# Reshaping a nanobody against an AraC-type DNA-binding protein

Target, an AraC-type DNA-binding protein from Fodinibius (possibly a single domain): MNKQRQLASIGEALSILQDEVCHIITVQYWAQAVGYECSKKFSNVFRNEFGKRPQPVLISFRTRKAIALVRKSNLSNYEIAQKLKLRNEKGLYQFVKEQTGHSPTAIQNMVASDYQRLQKRLCNKISE

Starting nanobody: EVQLVESGGGLVQAGGSLRLSCVASGITSNIDIMAWYRQPPGNERDWVATIFDDITFYADSVKGRFTVSRDNAKNTLYLQMNSLEPEDTATYYCWDFDADIWGQGTLVTVSS

The target site is largely helical. It offers nonpolar side chains, including Leu14, Val21, Phe61 and Ile126, among polar ones such as Gln18, Arg64, Lys65 and Gln119. The nanobody meets it with all three CDR loops and part of its framework.

All structures here are modeled, so every effect on binding is a prediction rather than a measurement. Numbering runs sequentially along each chain, without an antibody scheme, and changed residues always belong to the binder. Each mutant is built on and compared with the current lead, initially the starting nanobody.

## Thr28Glu, Asn30Asp, Ile55Phe

Glutamate in place of Thr28, aspartate in place of Asn30 and phenylalanine in place of Ile55 are together predicted to be advantageous. Thr28 only grazes the target, whereas Glu28 forms salt bridges with target Arg71 and Lys72. Asp30 remains peripheral. Phe55 keeps isoleucine's contact with target Lys52 and reaches Ile126 and Ser127. Both charge pairing and wider packing may contribute, and this mutant becomes the current lead.

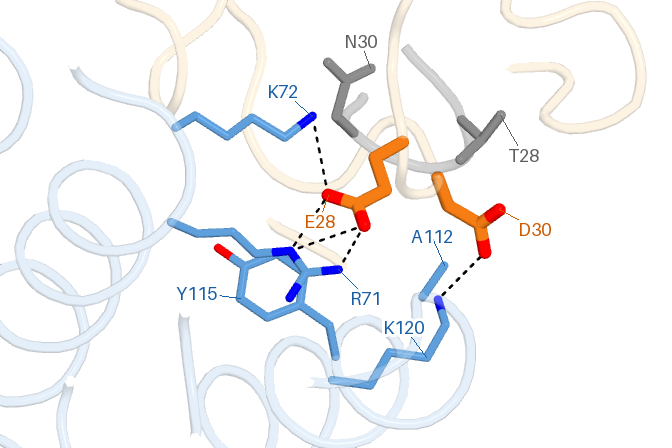
Thr28Glu and Asn30Asp near target Arg71, Lys72 and Lys120, with the old binder laid onto the new pose, old side chains gray, new ones orange and target residues blue. Dashes in these pictures mark polar contacts in a single prediction; only those that persist from model to model count as bonds in the text.

## Ile33Glu, Asp100Thr

With glutamate in place of Ile33 and threonine in place of Asp100, the mutant is predicted to destabilize the complex severely. No reliable pose emerges, so explanations are tentative. Ile33 rests against target Arg64, and a carboxylate may be too costly to bury there, even beside a positive charge. Asp100 merely brushes target Lys65.

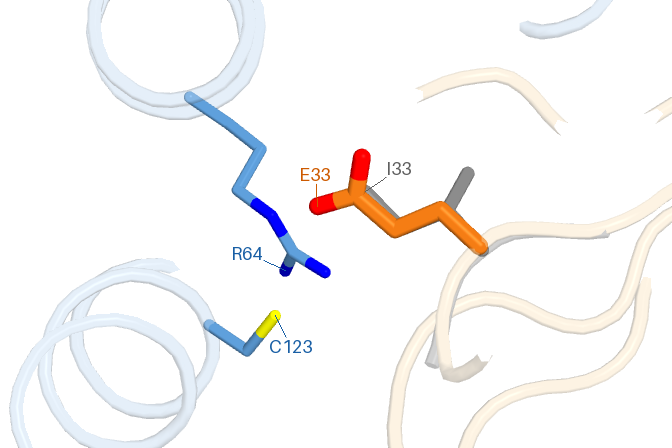
Ile33Glu laid onto the current lead's pose, beside target Arg64 and Cys123.

## Phe52Leu, Asp100Leu

Leucine in place of both Phe52 and Asp100 is predicted to be highly damaging, and the binder cannot be placed with confidence. In the current lead, Phe52 lies against target Phe61, Cys123 and Ile126. Leucine may cover this patch poorly, although the loss of Asp100 could also be responsible.

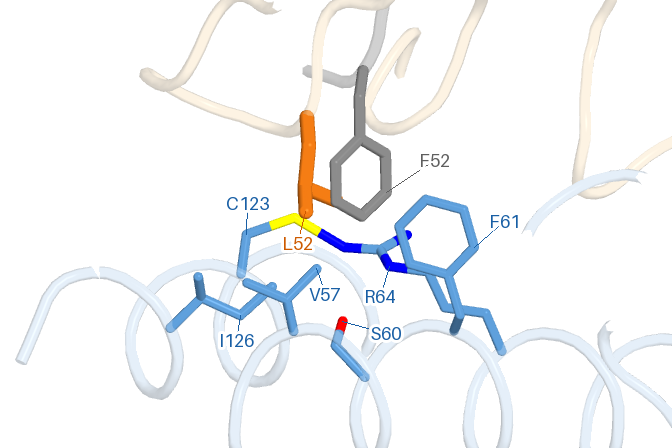
Phe52Leu among target Phe61, Arg64, Cys123 and Ile126.

## Ile33Arg, Phe55Gln, Asp100Asn

Arginine in place of Ile33, glutamine in place of Phe55 and asparagine in place of Asp100 are predicted to destabilize the complex greatly. The pose is uncertain. Arg33 would bring like charge toward target Arg64, Gln55 would offer less nonpolar surface to target Ile126, and Asn100 removes a negative charge.

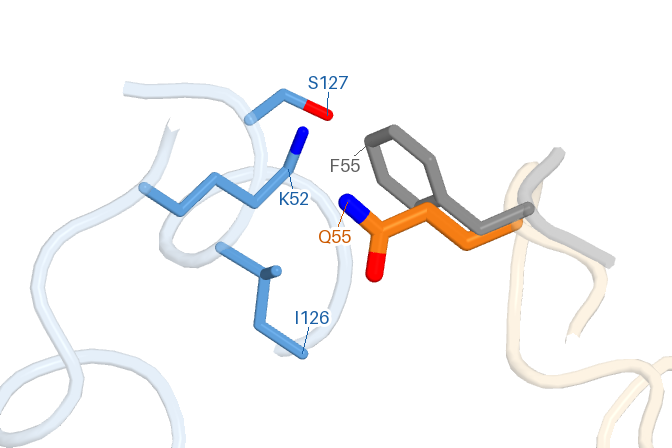
Phe55Gln laid onto the current lead's pose, near target Lys52, Ile126 and Ser127.

## Ala59Val, Asp98Phe, Asp100Tyr

Severe damage is predicted for valine in place of Ala59, phenylalanine in place of Asp98 and tyrosine in place of Asp100. Without a dependable pose, the clearest clue is what Asp98 provides: a salt bridge to target Arg64 and a hydrogen bond to Gln119. A phenyl ring can supply neither. Ala59 and Asp100 make only marginal contact.

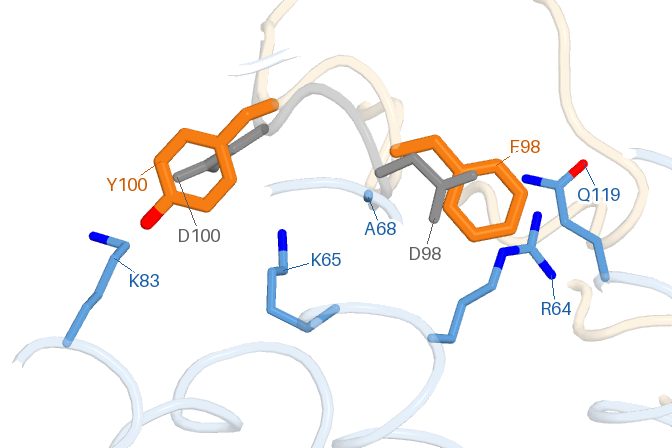
Asp98Phe and Asp100Tyr laid onto the current lead's pose, near target Arg64, Lys65 and Gln119.

## Ser29Gly, Ala35Val, Phe97Gly

Glycine in place of Ser29 and Phe97, with valine in place of Ala35, is predicted to be very damaging and yields no trustworthy pose. Phe97 spans target Gln18, Val21, Phe61, Arg64 and Lys65, so removing its ring probably leaves a large gap. Ser29's hydrogen bond to target Gln119 is also at stake, while Ala35 scarcely reaches the target.

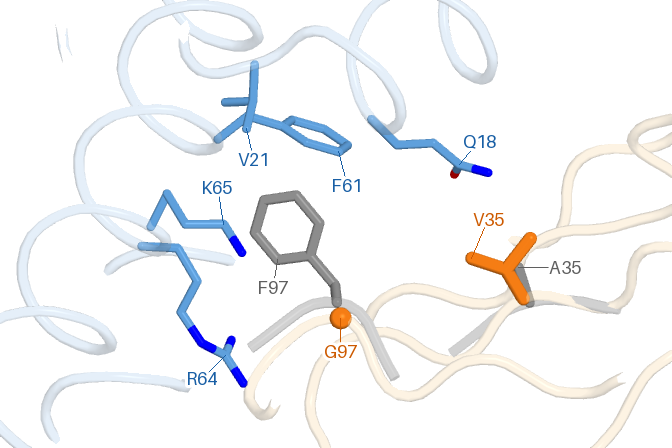
Phe97Gly and Ala35Val laid onto the current lead's pose, near target Gln18, Val21 and Phe61.

## Glu28Tyr, Phe57Asp

Tyrosine in place of Glu28 and aspartate in place of Phe57 are predicted to destabilize the complex. Tyr28 still touches target Ala112 but loses the salt bridges to Arg71 and Lys72. Asp57 sets a charge against target Leu14 and Phe50, a nonpolar surface that probably suits the original ring better.

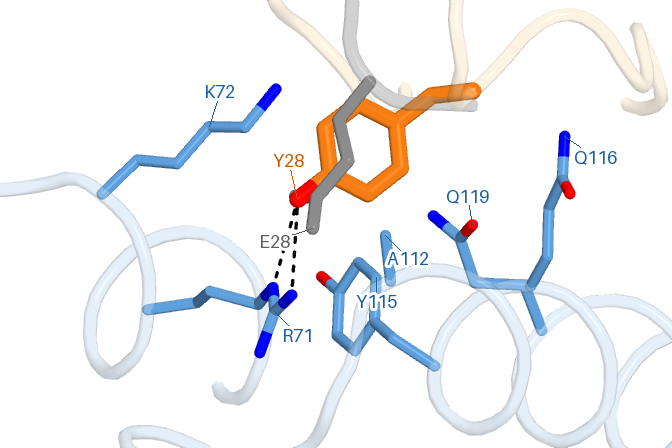
Glu28Tyr near target Arg71, Lys72 and Ala112.

## Ile31Tyr, Ala99Asp

Tyrosine in place of Ile31 and aspartate in place of Ala99 are predicted to stabilize the complex. Neither original residue holds a steady contact. Tyr31 lies along target Gln116, Gln119 and Lys120, with a backbone hydrogen bond to Arg64, and Asp99 forms a salt bridge with target Lys72. These gains apparently outweigh the lost pairing of binder Asp32 with target Arg64. Both changes pass into the current lead.

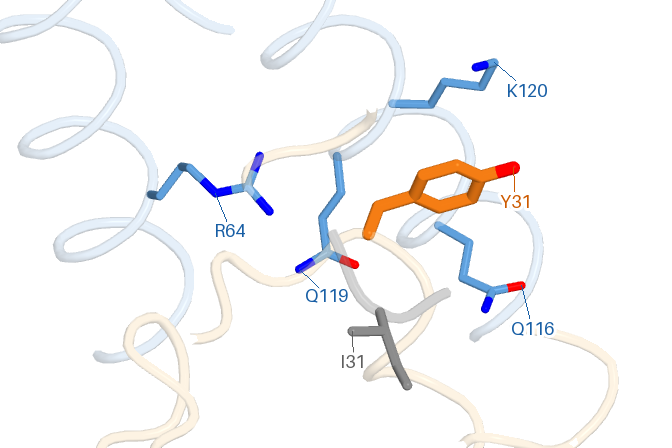
Ile31Tyr near target Arg64, Gln116, Gln119 and Lys120, with the old binder laid onto the new pose.

## Phe52Trp, Phe97Val

A large destabilization is predicted with tryptophan in place of Phe52 and valine in place of Phe97. Trp52 preserves most of the old contacts. Val97, however, reaches only target Gln18, giving up Val21, Phe61 and the backbone hydrogen bond to Lys65. That makes position 97 the likelier cause.

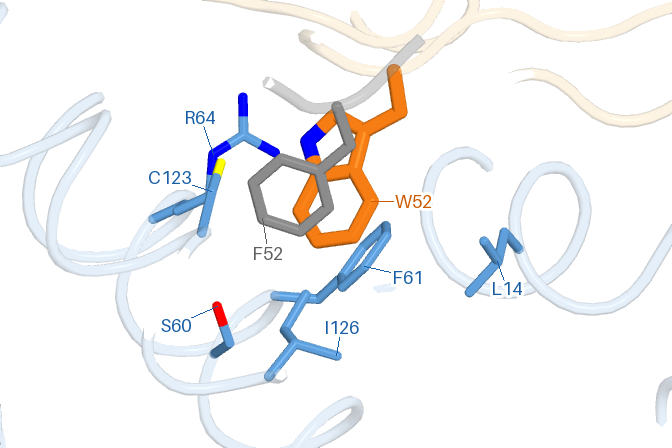
Phe52Trp among target Phe61, Arg64, Cys123 and Ile126.

## Ile33Tyr, Thr50Ile

Tyrosine in place of Ile33 and isoleucine in place of Thr50 are predicted to be tolerated, with no clear gain. Tyr33 maintains packing against target Phe61 and Arg64 and adds a hydrogen bond to Ser60. Ile50 trades a hydrogen bond with target Gln18 for contact with Leu14 and Ser15. Binder Tyr31 loses contacts, so gains and losses may cancel. The current lead stays.

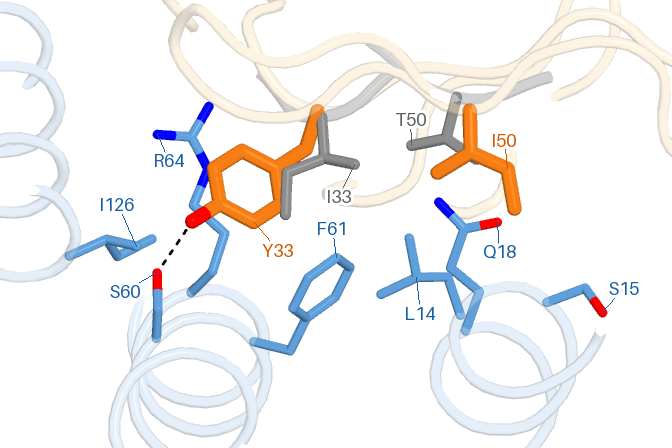
Ile33Tyr and Thr50Ile near target Leu14, Gln18, Ser60 and Phe61.

## Ile33Val, Asp53Gly

Valine in place of Ile33 and glycine in place of Asp53 are predicted to be advantageous. Val33 meets target Phe61 and Arg64 just as isoleucine does, while Gly53 largely withdraws from target Cys123. The contacts do not explain the gain, though glycine might ease the CDR2 turn. This mutant takes over as the current lead.

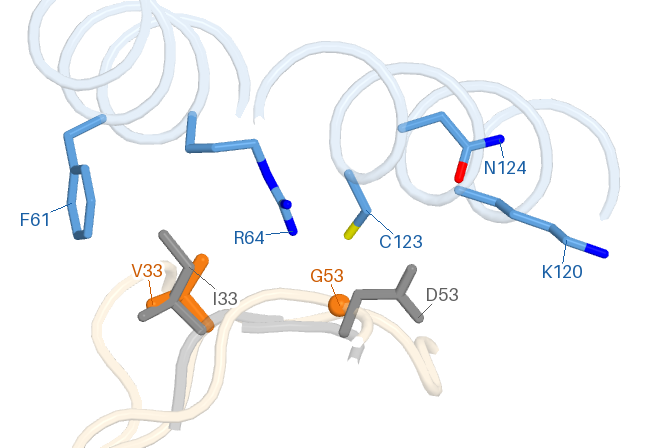
Ile33Val and Asp53Gly near target Phe61, Arg64 and Cys123.

## Phe97Trp, Asp98Phe

Tryptophan in place of Phe97 and phenylalanine in place of Asp98 are predicted to be strongly damaging. Trp97 covers the old surface, but a hydrogen bond to the backbone of target Gln18 replaces the one to Lys65. Phe98 rests against target Arg64 and Gln119 without aspartate's salt bridge or hydrogen bond. Added bulk seems a poor substitute for those polar links.

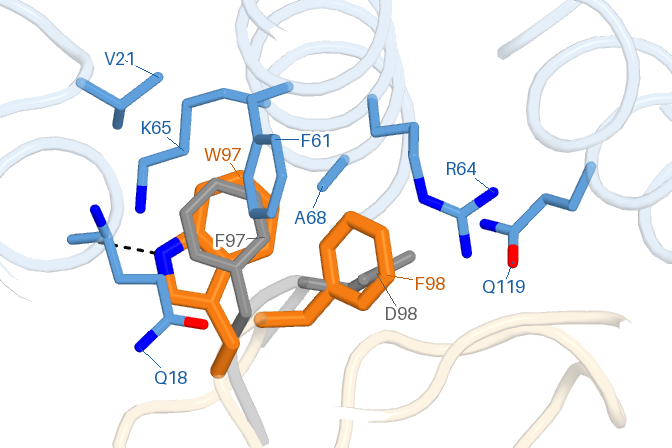
Phe97Trp and Asp98Phe near target Gln18, Phe61, Arg64 and Gln119.

## Ser29Ala, Tyr31Leu

The mutant with alanine in place of Ser29 and leucine in place of Tyr31 is predicted to be about neutral. Both positions lose their steady contacts, including those with target Gln119. Binder Asp30 and Asp32 now form salt bridges with target Arg64, which may compensate. Neither change is kept.

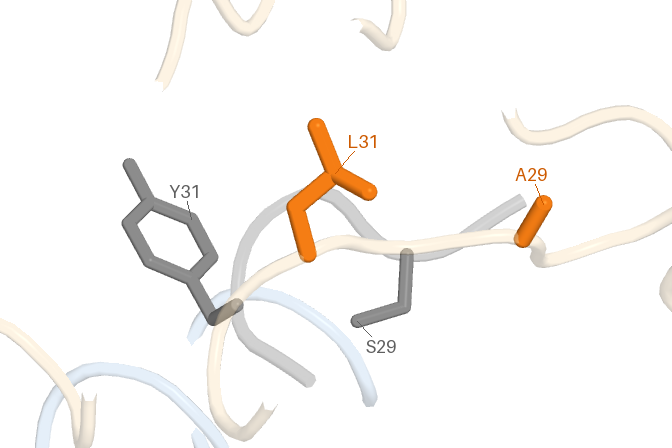
Tyr31Leu and Ser29Ala, with the old binder laid onto the new pose and no target residue close enough to draw.

## Ser29Ala, Tyr31Val, Phe55Ile

Alanine in place of Ser29, valine in place of Tyr31 and isoleucine in place of Phe55 are predicted to be tolerated, without improving on the current lead. Positions 29 and 31 again disengage as binder Asp30 pairs with target Arg64. Ile55 retains the ring's contacts with target Lys52 and Ile126, suggesting that aromaticity is dispensable here.

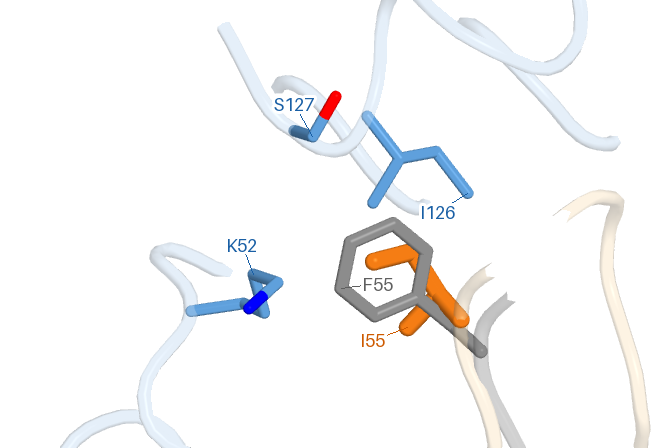
Phe55Ile near target Lys52, Ile126 and Ser127.

## Ser29Gly, Phe55Tyr, Asp100Leu

Glycine in place of Ser29, tyrosine in place of Phe55 and leucine in place of Asp100 are predicted to destabilize the complex sharply. Tyr55 keeps its packing and adds a hydrogen bond to target Ser127, but Gly29 loses the bond to target Gln119. Leu100 remains peripheral, yet binder Trp95 and Phe97 each lose an interaction. Asp100 may support CDR3 or complement the basic surface, although no mutant isolates its role.

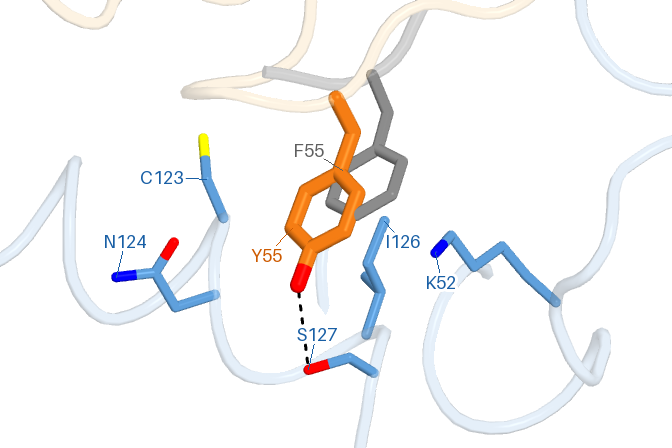
Phe55Tyr near target Lys52, Ile126 and Ser127.

## Phe55Ile, Phe97Trp

Isoleucine in place of Phe55 and tryptophan in place of Phe97 are predicted to be damaging. Ile55 preserves its contacts and appeared in a tolerated mutant, so suspicion falls on Trp97, which again loses the backbone hydrogen bond to target Lys65. The penalty is smaller than when Phe98 accompanies Trp97, consistent with Asp98 mattering too.

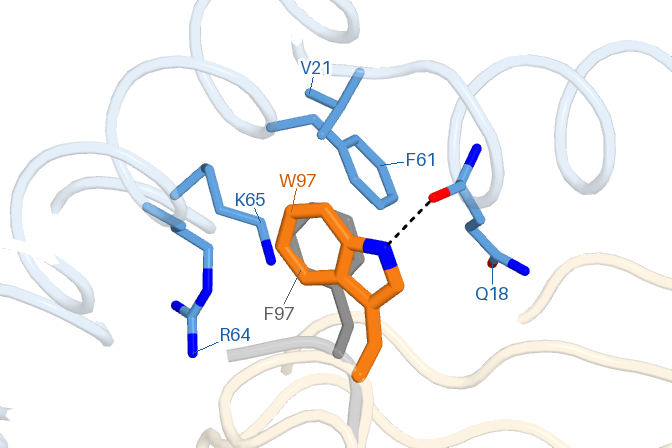
Phe97Trp among target Gln18, Val21, Phe61 and Lys65.

## Tyr31Thr, Phe52Asn

With threonine in place of Tyr31 and asparagine in place of Phe52, the complex is predicted to be greatly destabilized. Thr31 disengages, as the tolerated leucine and valine do. Asn52 keeps target Phe61 but loses Ser60, Arg64, Cys123 and Ile126. A small polar side chain probably cannot cover this broad patch.

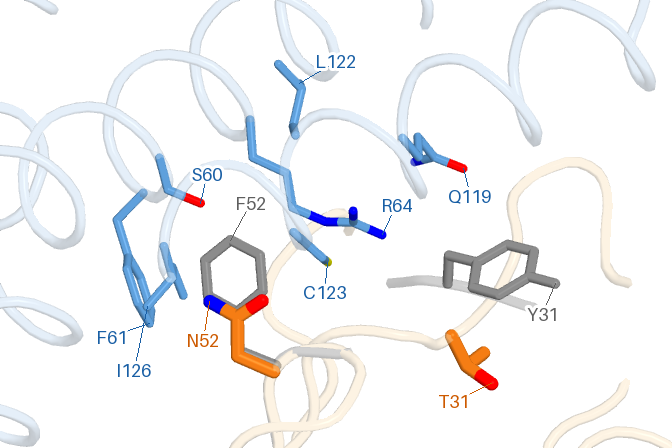
Phe52Asn and Tyr31Thr near target Phe61, Arg64, Gln119 and Ile126.

## Asp32Gln, Gly53Tyr, Phe97Met

Glutamine in place of Asp32, tyrosine in place of Gly53 and methionine in place of Phe97 are predicted to be severely damaging. Gln32 loses the hydrogen bond to target Gln119. Tyr53 gains packing against target Lys120 and Cys123, but neighboring binder Phe52 sheds contacts. Met97 holds only target Gln18 and Phe61, suggesting that a flexible chain cannot replace the ring.

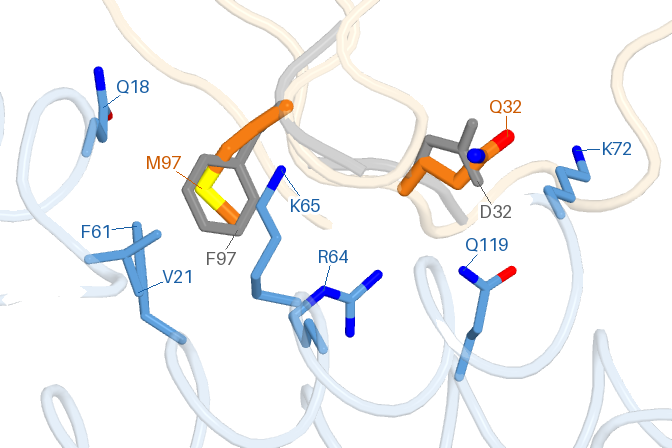
Phe97Met and Asp32Gln near target Gln18, Phe61, Arg64 and Gln119.

## Gly53Trp, Phe55Ser, Phe97Leu

Tryptophan in place of Gly53, serine in place of Phe55 and leucine in place of Phe97 are predicted to destabilize the complex heavily. The pose is too uncertain to assign a cause. Trp53 may crowd target Cys123, while the other changes shrink side chains that cover target Ile126 and Phe61.

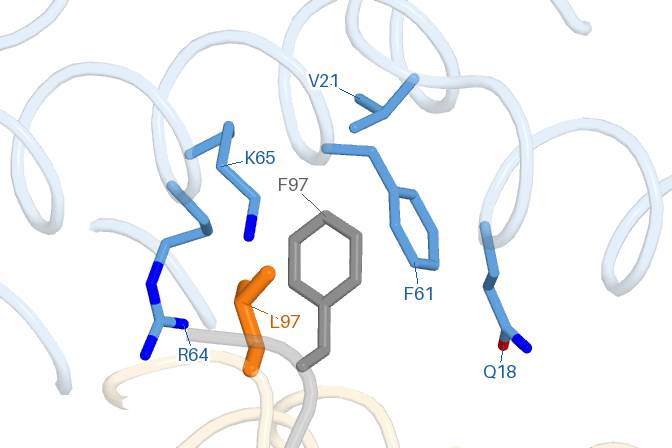
Phe97Leu laid onto the current lead's pose, near target Val21, Phe61 and Lys65.

## What the predictions favor

The best design overall is the Ile33Val, Asp53Gly mutant, which also carries Glu28, Asp30, Tyr31, Phe55 and Asp99. It has a confidently modeled interface and is predicted to bind far better than the starting nanobody.

Final nanobody: EVQLVESGGGLVQAGGSLRLSCVASGIESDYDVMAWYRQPPGNERDWVATIFGDFTFYADSVKGRFTVSRDNAKNTLYLQMNSLEPEDTATYYCWDFDDDIWGQGTLVTVSS

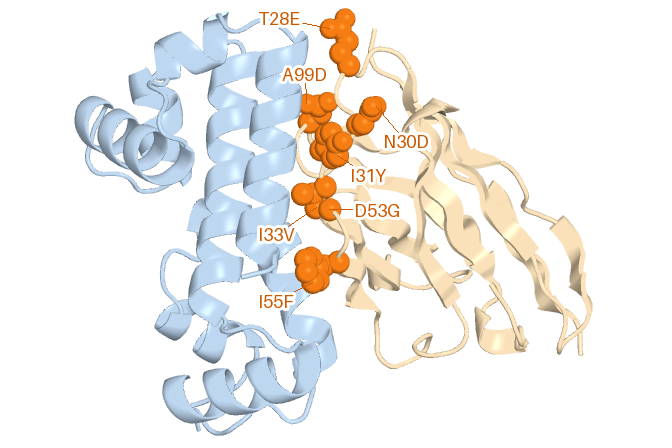
The final complex, with the target pale blue, the binder pale orange and side chains that differ from the start as orange spheres.

The predictions favor phenylalanine at binder positions 52 and 97, both packed against target Phe61, with an uncharged residue at 33. Nonpolar side chains suit positions 55 and 57, beside target Ile126 and Leu14, and glycine suits 53. Binder Tyr37 and Thr50 hydrogen-bond to target Gln18.

Acidic residues are favored along the target's basic edge, where binder Asp98 pairs with Arg64 and Asp99 with Lys72. Glu28 is retained, although its salt bridges give way to a backbone hydrogen bond with target Gln116. CDR1 is more adaptable, accepting alanine at 29 and leucine or valine at 31.

The changes to avoid, though always tested in combination, are replacing Phe52, Phe97 or Asp98, placing charge at 33 or 57, and putting glycine at 29, a small or polar side chain such as serine or glutamine at 55, or bulk at 53. Asp100 is also best kept: despite its slight contact, every mutant lacking it is predicted to bind far worse.